User: An arginine stands beside a patch of exposed backbone on the response regulator VraR, from Actinomycetes. How does this minibinder meet that site?

Target: MSAEASLAAGARTRPELLEGLTEREVEVLARVAVGEANAEIGVSLHLSTATARTYVSRLLHKLGARDRSQLVILDYESGLVSPGGAEPS

Starting binder: SAEDERMAAAIFAQILREAEGDGPGSLADVRRLVEDAKERLSPAQRAVVDRKQARFVREYERRRQ

A model of the two together, with the target as the first chain:
């Protein structure tokens, strides 16, 4: 099954990188990509911090990422819409 | 570019969280994580990351004085 352009609208994106993620996992990835910590992700998505941590761990495993900063890179490479105006500070 | 700046800012935020663990992040931990991130970045993106890292190093050194 191809994830062609269904999640992204960029000229040089790789939407196949998100293949196999659930809708919730995609939401968590987007929050990581704007710099949110697990507690902040929990607030944003109405999850406990522990649940958010579990989602991040699952993302690291599914995407083969060594650490959270790699998830930011993968989000951008996948073409997932980066939340505009979001600030990591 | 603005997109590269946002990406670099988010990368650094997550690097700092990863490096801080149980205390102030060490310079060595931040440098290691930056080098790992740069392996996947374009030259333009690396330049933005380099600027962010240079600022972190200056602030880190200021705190040690």
């Amino acid at each position: 099954m191809s994830a062609e352009a269904s999640l992204a609208a960029g000229a040089r994106t790789r939407p196949e990188l998100l293949e196999g993620l659930t809708e919730r996992e995609v939401e968590v990835l987007a929050r990581v990509a704007v710099g949110e910590a697990n507690a902040e992700i929990g607030v944003s998505l109405h999850l406990s911090t522990a649940t958010a941590r579990t989602y991040v761990s699952r993302l690291l495993h599914k995407l083969g990422a060594r650490d959270r900063s790699q998830l930011v890179i993968l989000d951008y490479e996948s073409g997932l819409v980066s939340p505009g105006g979001a600030e990591p500070s | 570019s603005a997109e590269d700046e946002r990406m670099a800012a988010a990368i650094f935020a997550q690097i700092l969280r990863e490096a801080e663990g149980d205390g102030p992040g060490s310079l060595a931990d931040v440098r290691r994580l930056v080098e790992d991130a740069k392996e996947r970045l374009s030259p333009a993106q690396r330049a933005v990351v380099d600027r962010k890292q240079a600022r972190f190093v200056r602030e880190y050194e200021r705190r040690r004085q």

Model: The binder's first helix lies along target Val72, Ile73 and Tyr76 and brings Gln14 to that arginine, Arg68. Its second helix faces target Arg66 and Glu77. All structures and binding outcomes here are predictions from modelled interfaces, not measurements.

User: In the binder, what do Ala10 to Tyr, Gln14 to Ile and Glu18 to Lys do?

Model: This variant is expected to be a far weaker binder, with no reliable pose. Gln14 hydrogen-bonds to target Arg68 and the backbone of Val32 and Glu36, which isoleucine's side chain cannot do. Tyrosine may also crowd target Val34, so the cause is not isolated.

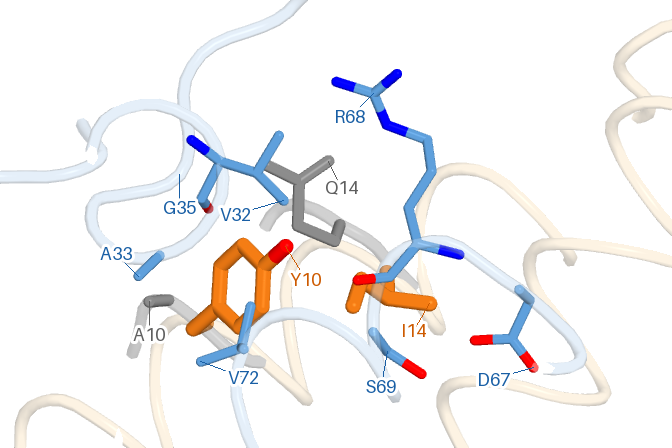
Gln14 to Ile and Ala10 to Tyr on the earlier pose near target Val32 and Arg68, with old side chains gray, new ones orange and target residues blue. The close-ups each come from a single predicted structure, whose polar contacts are dashed; the text follows the consensus of the predictions, so the two can differ.

User: What about Gln14 to Arg with Arg40 to Glu?

Model: A far weaker binder is expected, and its placement is uncertain. Both mutations risk repulsion: Arg14 would approach target Arg68, while the binder's Glu40 would face target Glu77, formerly a salt-bridge partner.

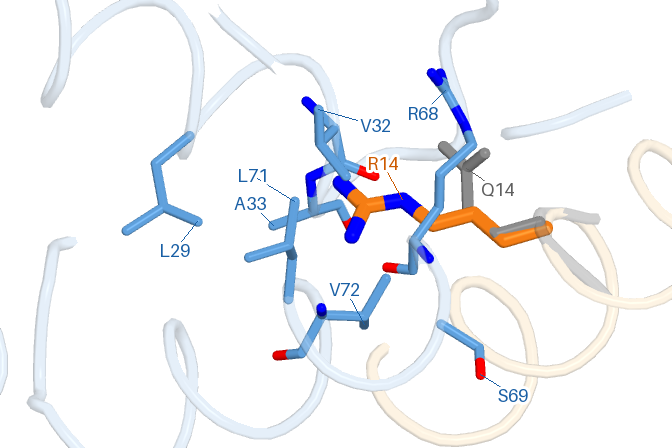
Gln14 to Arg, overlaid on the earlier pose near target Val32 and Arg68.

User: And Ala9 to Val with Leu41 to Val?

Model: The pair is expected to make a weaker binder. Position 9 has no steady contact either way, and loop residue 41 still touches target Ile73, so the contacts leave this unexplained.

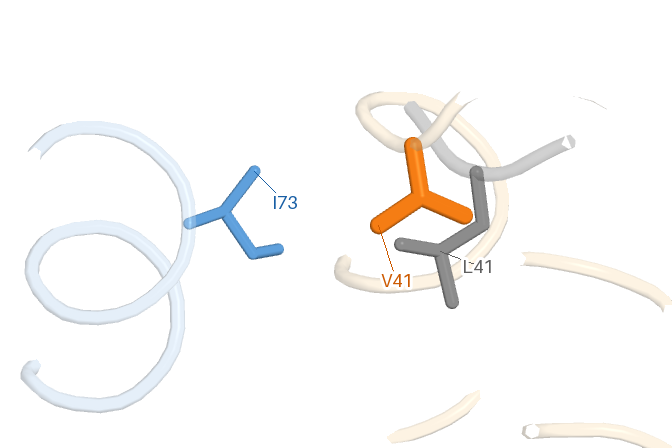
Leu41 to Val beside target Ile73.

User: How does Gln14 to Leu with Glu18 to Arg fare?

Model: It is expected to be a far weaker binder, and no dependable pose emerges. Leucine cannot supply Gln14's hydrogen bonds, and Arg18, though it might suit target Asp67, brings positive charge near Arg68.

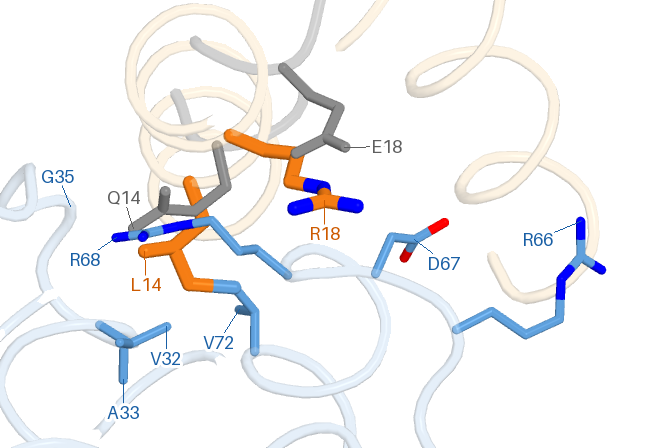
Gln14 to Leu and Glu18 to Arg near target Val32, Asp67 and Arg68.

User: Suppose we make Met7 to Ile, Ile15 to Val and Asp36 to Glu?

Model: The expectation is a far weaker binder, without a trustworthy pose. Met7 rests on target Ile73 and Tyr76, Ile15 on Ser69, and Asp36 pairs with Arg66. These mutations preserve chemistry, so altered shape or reach may be responsible.

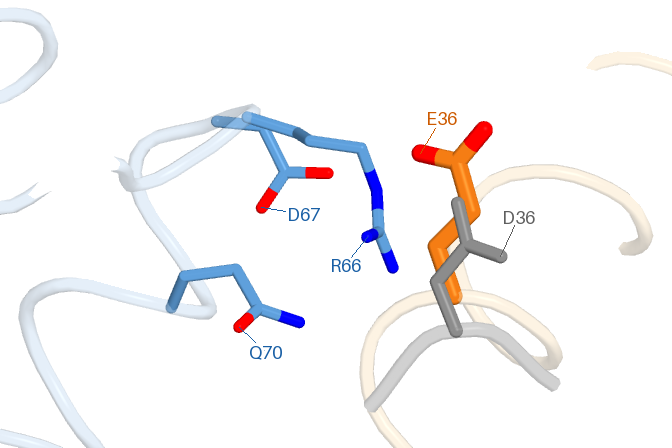
Asp36 to Glu near target Arg66, Asp67 and Gln70.

User: What follows from Met7 to Asn, Ala10 to Gly and Gln14 to Leu?

Model: A far weaker binder is expected here, with no settled pose. The variant gives up Gln14's hydrogen bonding along with nonpolar side chains that cover target Val34, Ile73 and Tyr76.

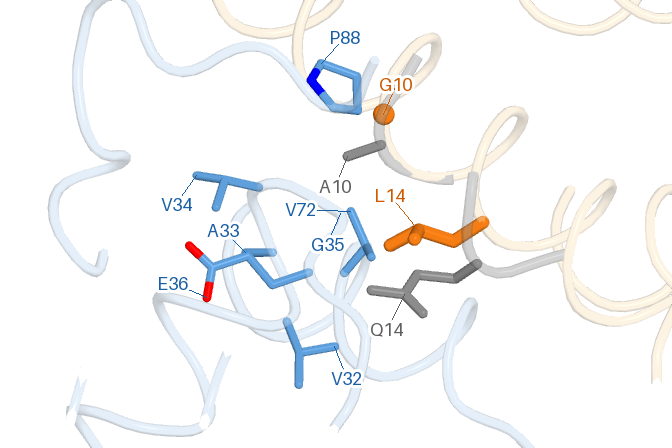
Gln14 to Leu and Ala10 to Gly on the earlier pose near target Val32, Val34 and Val72.

User: And just Met7 to Asn and Ala10 to Gly?

Model: That too is expected to be a far weaker binder, its pose unresolved even with Gln14 present. Asparagine is short and polar for the Ile73 and Tyr76 surface, while glycine removes the methyl against target Val34 and may loosen the helix.

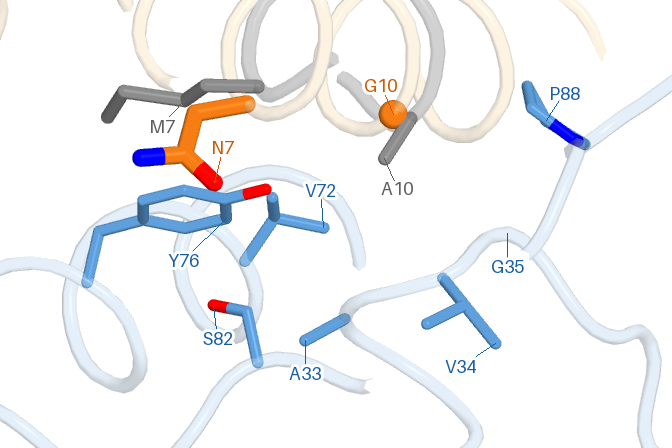
Ala10 to Gly and Met7 to Asn on the earlier pose near target Val34, Val72 and Tyr76.

User: What of Met7 to Trp, Ala10 to Met and Arg17 to Leu?

Model: Together they are expected to give a far weaker binder that the model cannot place. The larger residues at 7 and 10 may overfill the space by target Val72, and leucine forfeits Arg17's salt bridge to target Glu40.

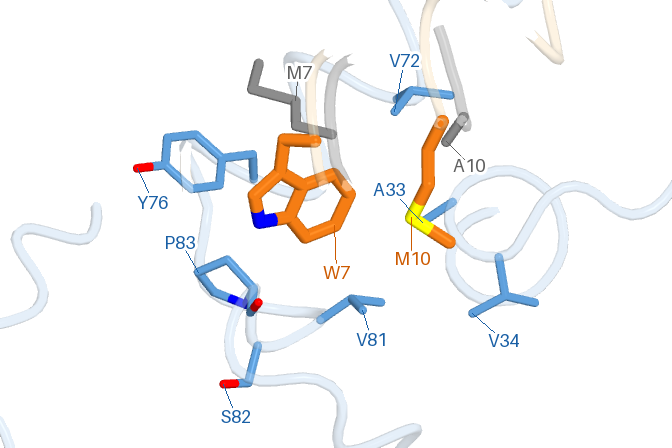
Met7 to Trp and Ala10 to Met near target Val34, Val72 and Tyr76.

User: How about Ala10 to Lys with Leu41 to Tyr?

Model: This is expected to be a far weaker binder, lacking a credible pose. Lysine brings length and charge where alanine meets target Val34 and Val72, and tyrosine may fit poorly against Ile73.

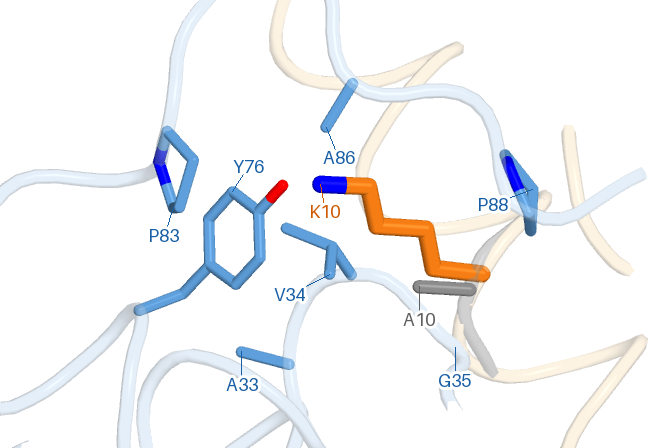
Ala10 to Lys on the earlier pose near target Ala33, Val34 and Gly35.

User: And Arg6 to Lys, Asp36 to Pro and Glu39 to Tyr?

Model: They are expected to yield a far weaker binder, with its position in doubt. Arg6 has no steady contact, but Asp36 and Glu39 both form salt bridges with target Arg66. Both charges go, and proline may distort the second helix.

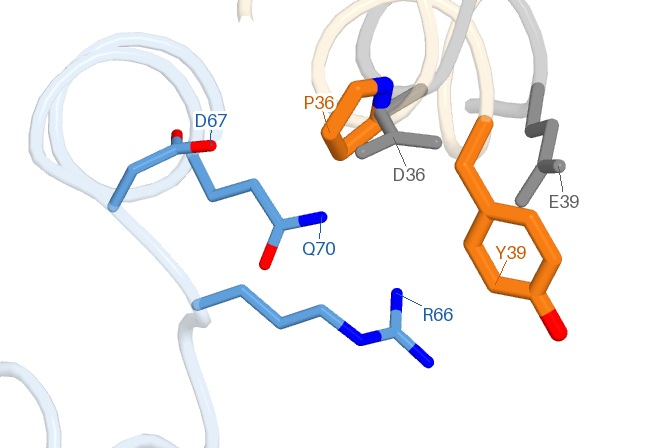
Asp36 to Pro and Glu39 to Tyr near target Arg66, Asp67 and Gln70.

User: What happens with Met7 to Phe and Arg17 to Gln?

Model: The variant is expected to be a stronger binder and becomes the best design so far. Phe7 keeps target Ile73 and Tyr76 and adds Val72, which Gln14 now touches too. Gln17 loses the bonds to target Glu40 and Gly35 but settles against Arg68. Fuller nonpolar packing or less positive charge near Arg68 could explain the gain.

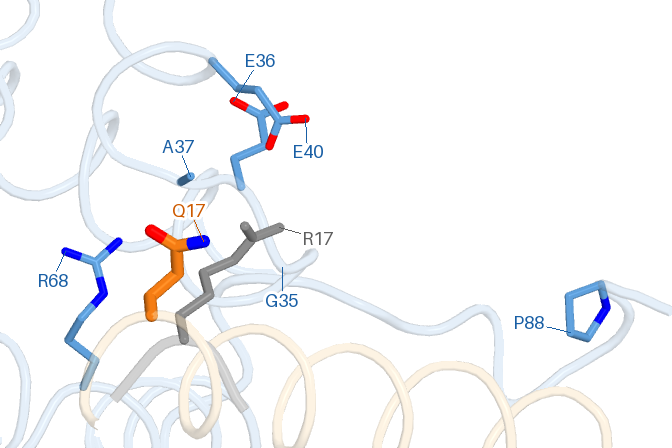
Arg17 to Gln near target Ala37, Glu40 and Arg68.

User: On that design, what about Ile11 to Val, Gly21 to Asp and Asp36 to Tyr?

Model: A far stronger binder is expected, so these mutations carry forward in the best design so far. Where glycine had no steady contact, Asp21 forms salt bridges with target Arg53 and Arg68 and hydrogen-bonds to Asn38. Gln17 also gains a bond to Asn38's backbone. Tyr36 lies against target Arg66 and Gln70, removing a negative charge near Asp67. Val11 keeps Val72 but loses Ile73. Better charge matching probably helps, though no mutation is isolated.

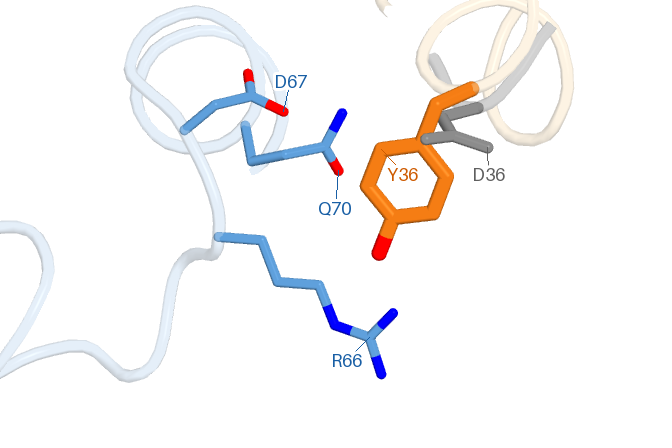
Asp36 to Tyr beside target Arg66, Asp67 and Gln70.

User: Then Pro24 to Gly with Val49 to Leu?

Model: It is expected to be about as strong a binder as the best design so far, and is not adopted. Neither the loop position nor the one in the third helix steadily touches VraR, before or after.

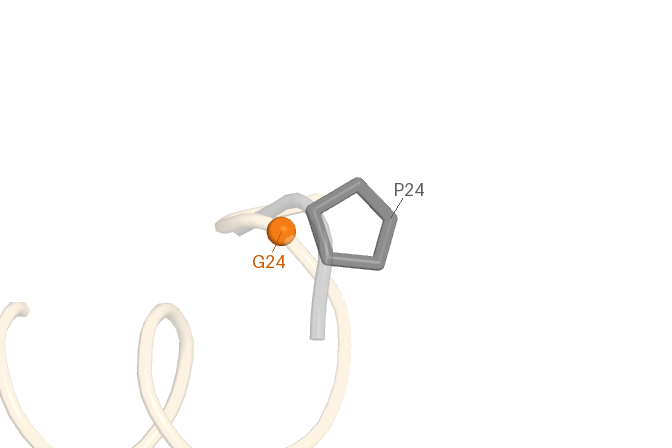
Pro24 to Gly, with no target residue close enough to draw.

User: What do Phe7 to Tyr, Glu18 to Asp and Asp21 to Tyr bring?

Model: The result is expected to be a far weaker binder. Tyr7 keeps the ring's contacts and adds target Pro83, but Tyr21 loses the hold on Arg53, Arg68 and Asn38, and Gln17 also leaves Asn38. Asp18 puts its charge near target Asp67. Poorer charge pairing is a plausible cause.

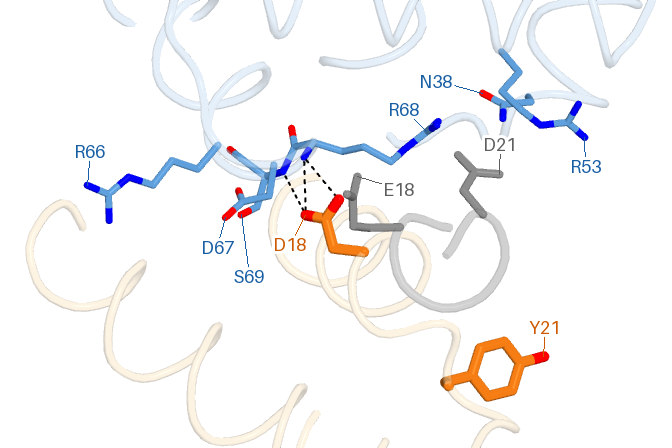
Glu18 to Asp and Asp21 to Tyr near target Arg53, Asp67 and Arg68.

User: And Gln14 to Leu, Gln17 to Phe and Ala54 to Arg?

Model: Expect a far weaker binder, with no convincing pose. Ala54 has no steady contact, so the likelier cause is losing the glutamines' hydrogen bonds to target Val32, Glu36, Asn38 and Arg68.

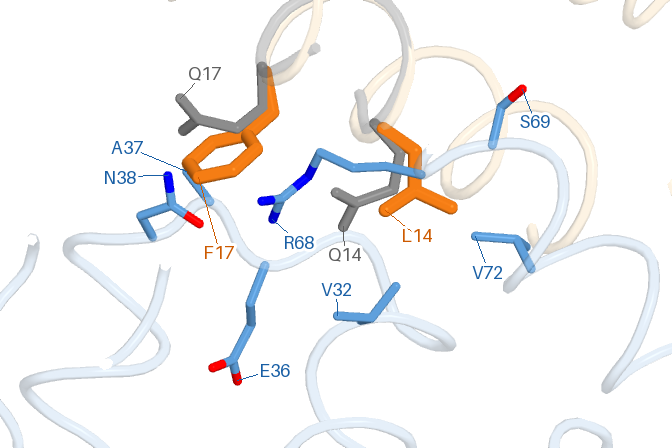
Gln14 to Leu and Gln17 to Phe on the earlier pose near target Val32, Asn38 and Arg68.

User: How do Asp4 to Tyr, Asp21 to Ser and Tyr36 to Phe compare?

Model: They are expected to make a far weaker binder. The pose shifts, Tyr4 finds no steady partner, and Phe36 only grazes target Arg66, Asp67 and Gln70. Ser21 loses the salt bridges, again suggesting that the aspartate matters, while Gln17 and Glu18 lose their bonds to target backbone.

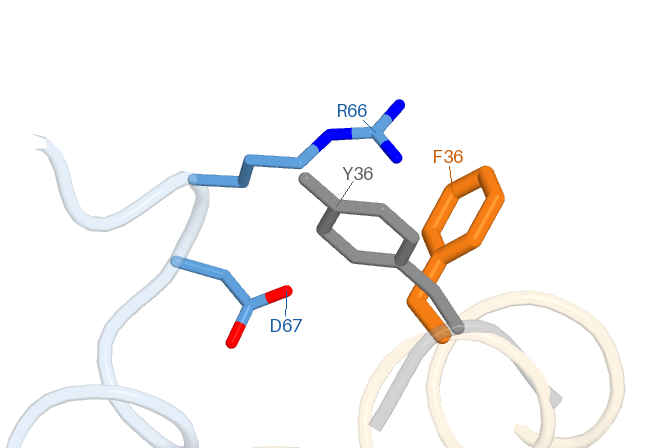
Tyr36 to Phe near target Arg66 and Asp67, with the old binder laid onto the new pose.

User: What about Ala10 to Val, Gln14 to Trp and Tyr36 to Ser?

Model: This combination is expected to be a far weaker binder, and its pose is unreliable. Tryptophan is probably too bulky for Gln14's niche, valine may crowd target Val34, and serine offers little surface to Arg66 and Gln70.

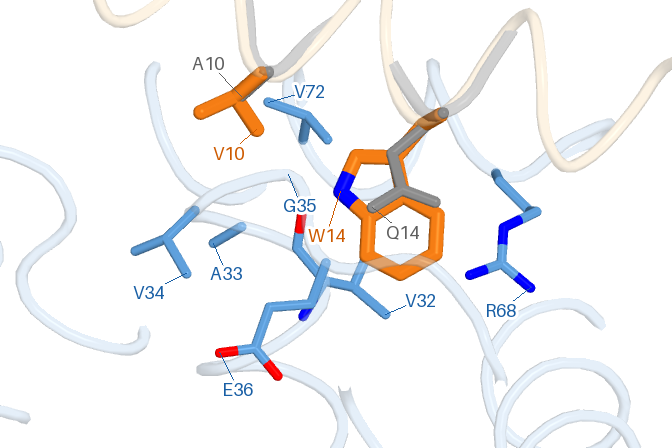
Gln14 to Trp and Ala10 to Val on the earlier pose near target Val32, Val34 and Arg68.

User: And Glu3 to Asn, Ala10 to Arg and Gln14 to Arg?

Model: A far weaker binder is expected, with no clear placement. Asn3 may fall short of target Tyr76, which Glu3 touches, and the arginines put long, positive side chains beside target Val34 and Arg68.

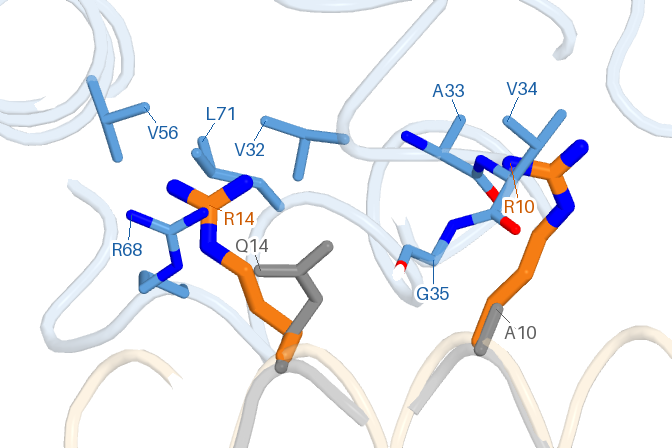
Gln14 to Arg and Ala10 to Arg on the earlier pose near target Val32, Val34 and Arg68.

User: What does Gln14 to Asn with Leu33 to Gln do?

Model: It is expected to give a weaker binder. The shorter amide still hydrogen-bonds to target Val32 and Arg68 but misses Glu36, suggesting that reach matters. Gln33 only brushes target Asp67, where leucine sat against it. Binder Gln45 gains a bond to Tyr76, but Gln17 loses Asn38 and Asp21 its salt bridge to Arg68.

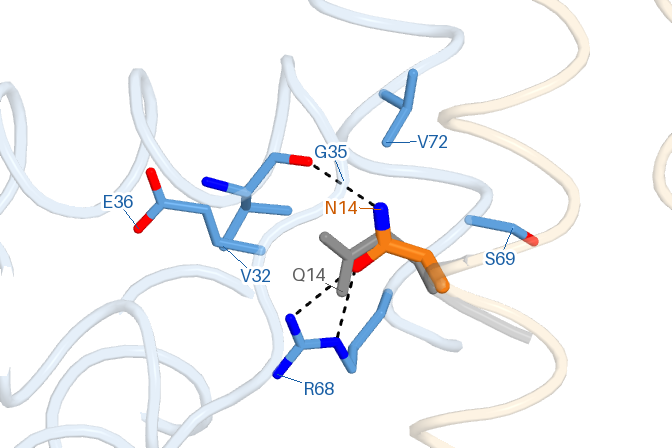
Gln14 to Asn near target Val32, Glu36 and Arg68.

User: Which design is best overall?

Model: The one combining Met7 to Phe, Ile11 to Val, Arg17 to Gln, Gly21 to Asp and Asp36 to Tyr. It is expected to be a far stronger binder than the start, with a confidently modelled interface.

Final binder: SAEDERFAAAVFAQILQEAEDDGPGSLADVRRLVEYAKERLSPAQRAVVDRKQARFVREYERRRQ

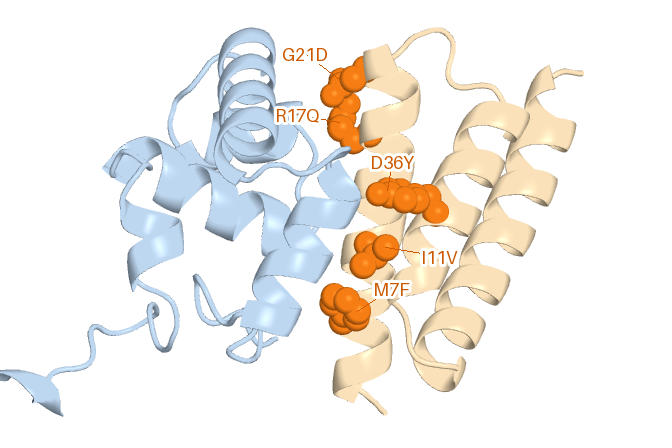
The final complex, with the target pale blue, the binder pale orange and side chains that differ from the start as orange spheres.

User: So what does VraR want from a binder?

Model: The predictions favor glutamine at binder position 14, bridging target Arg68 and the backbone of Val32 and Glu36. Further along, they favor a neutral amide at 17 for Asn38 and an aspartate at 21 for Arg53 and Arg68. The nonpolar patch of Val72, Ile73 and Tyr76 suits Phe7, supported by Val11 and Leu41, while Val34 suits a small alanine at 10. On the second helix, Tyr36 covers target Arg66 and Gln70, and Arg40 pairs with Glu77.

They disfavor replacing Gln14 or Ala10, removing Asp21's charge, adding positive charge near Arg68 and bringing acids too close to Asp67 or Glu77. Since every variant combines mutations, these single-position preferences remain inferences.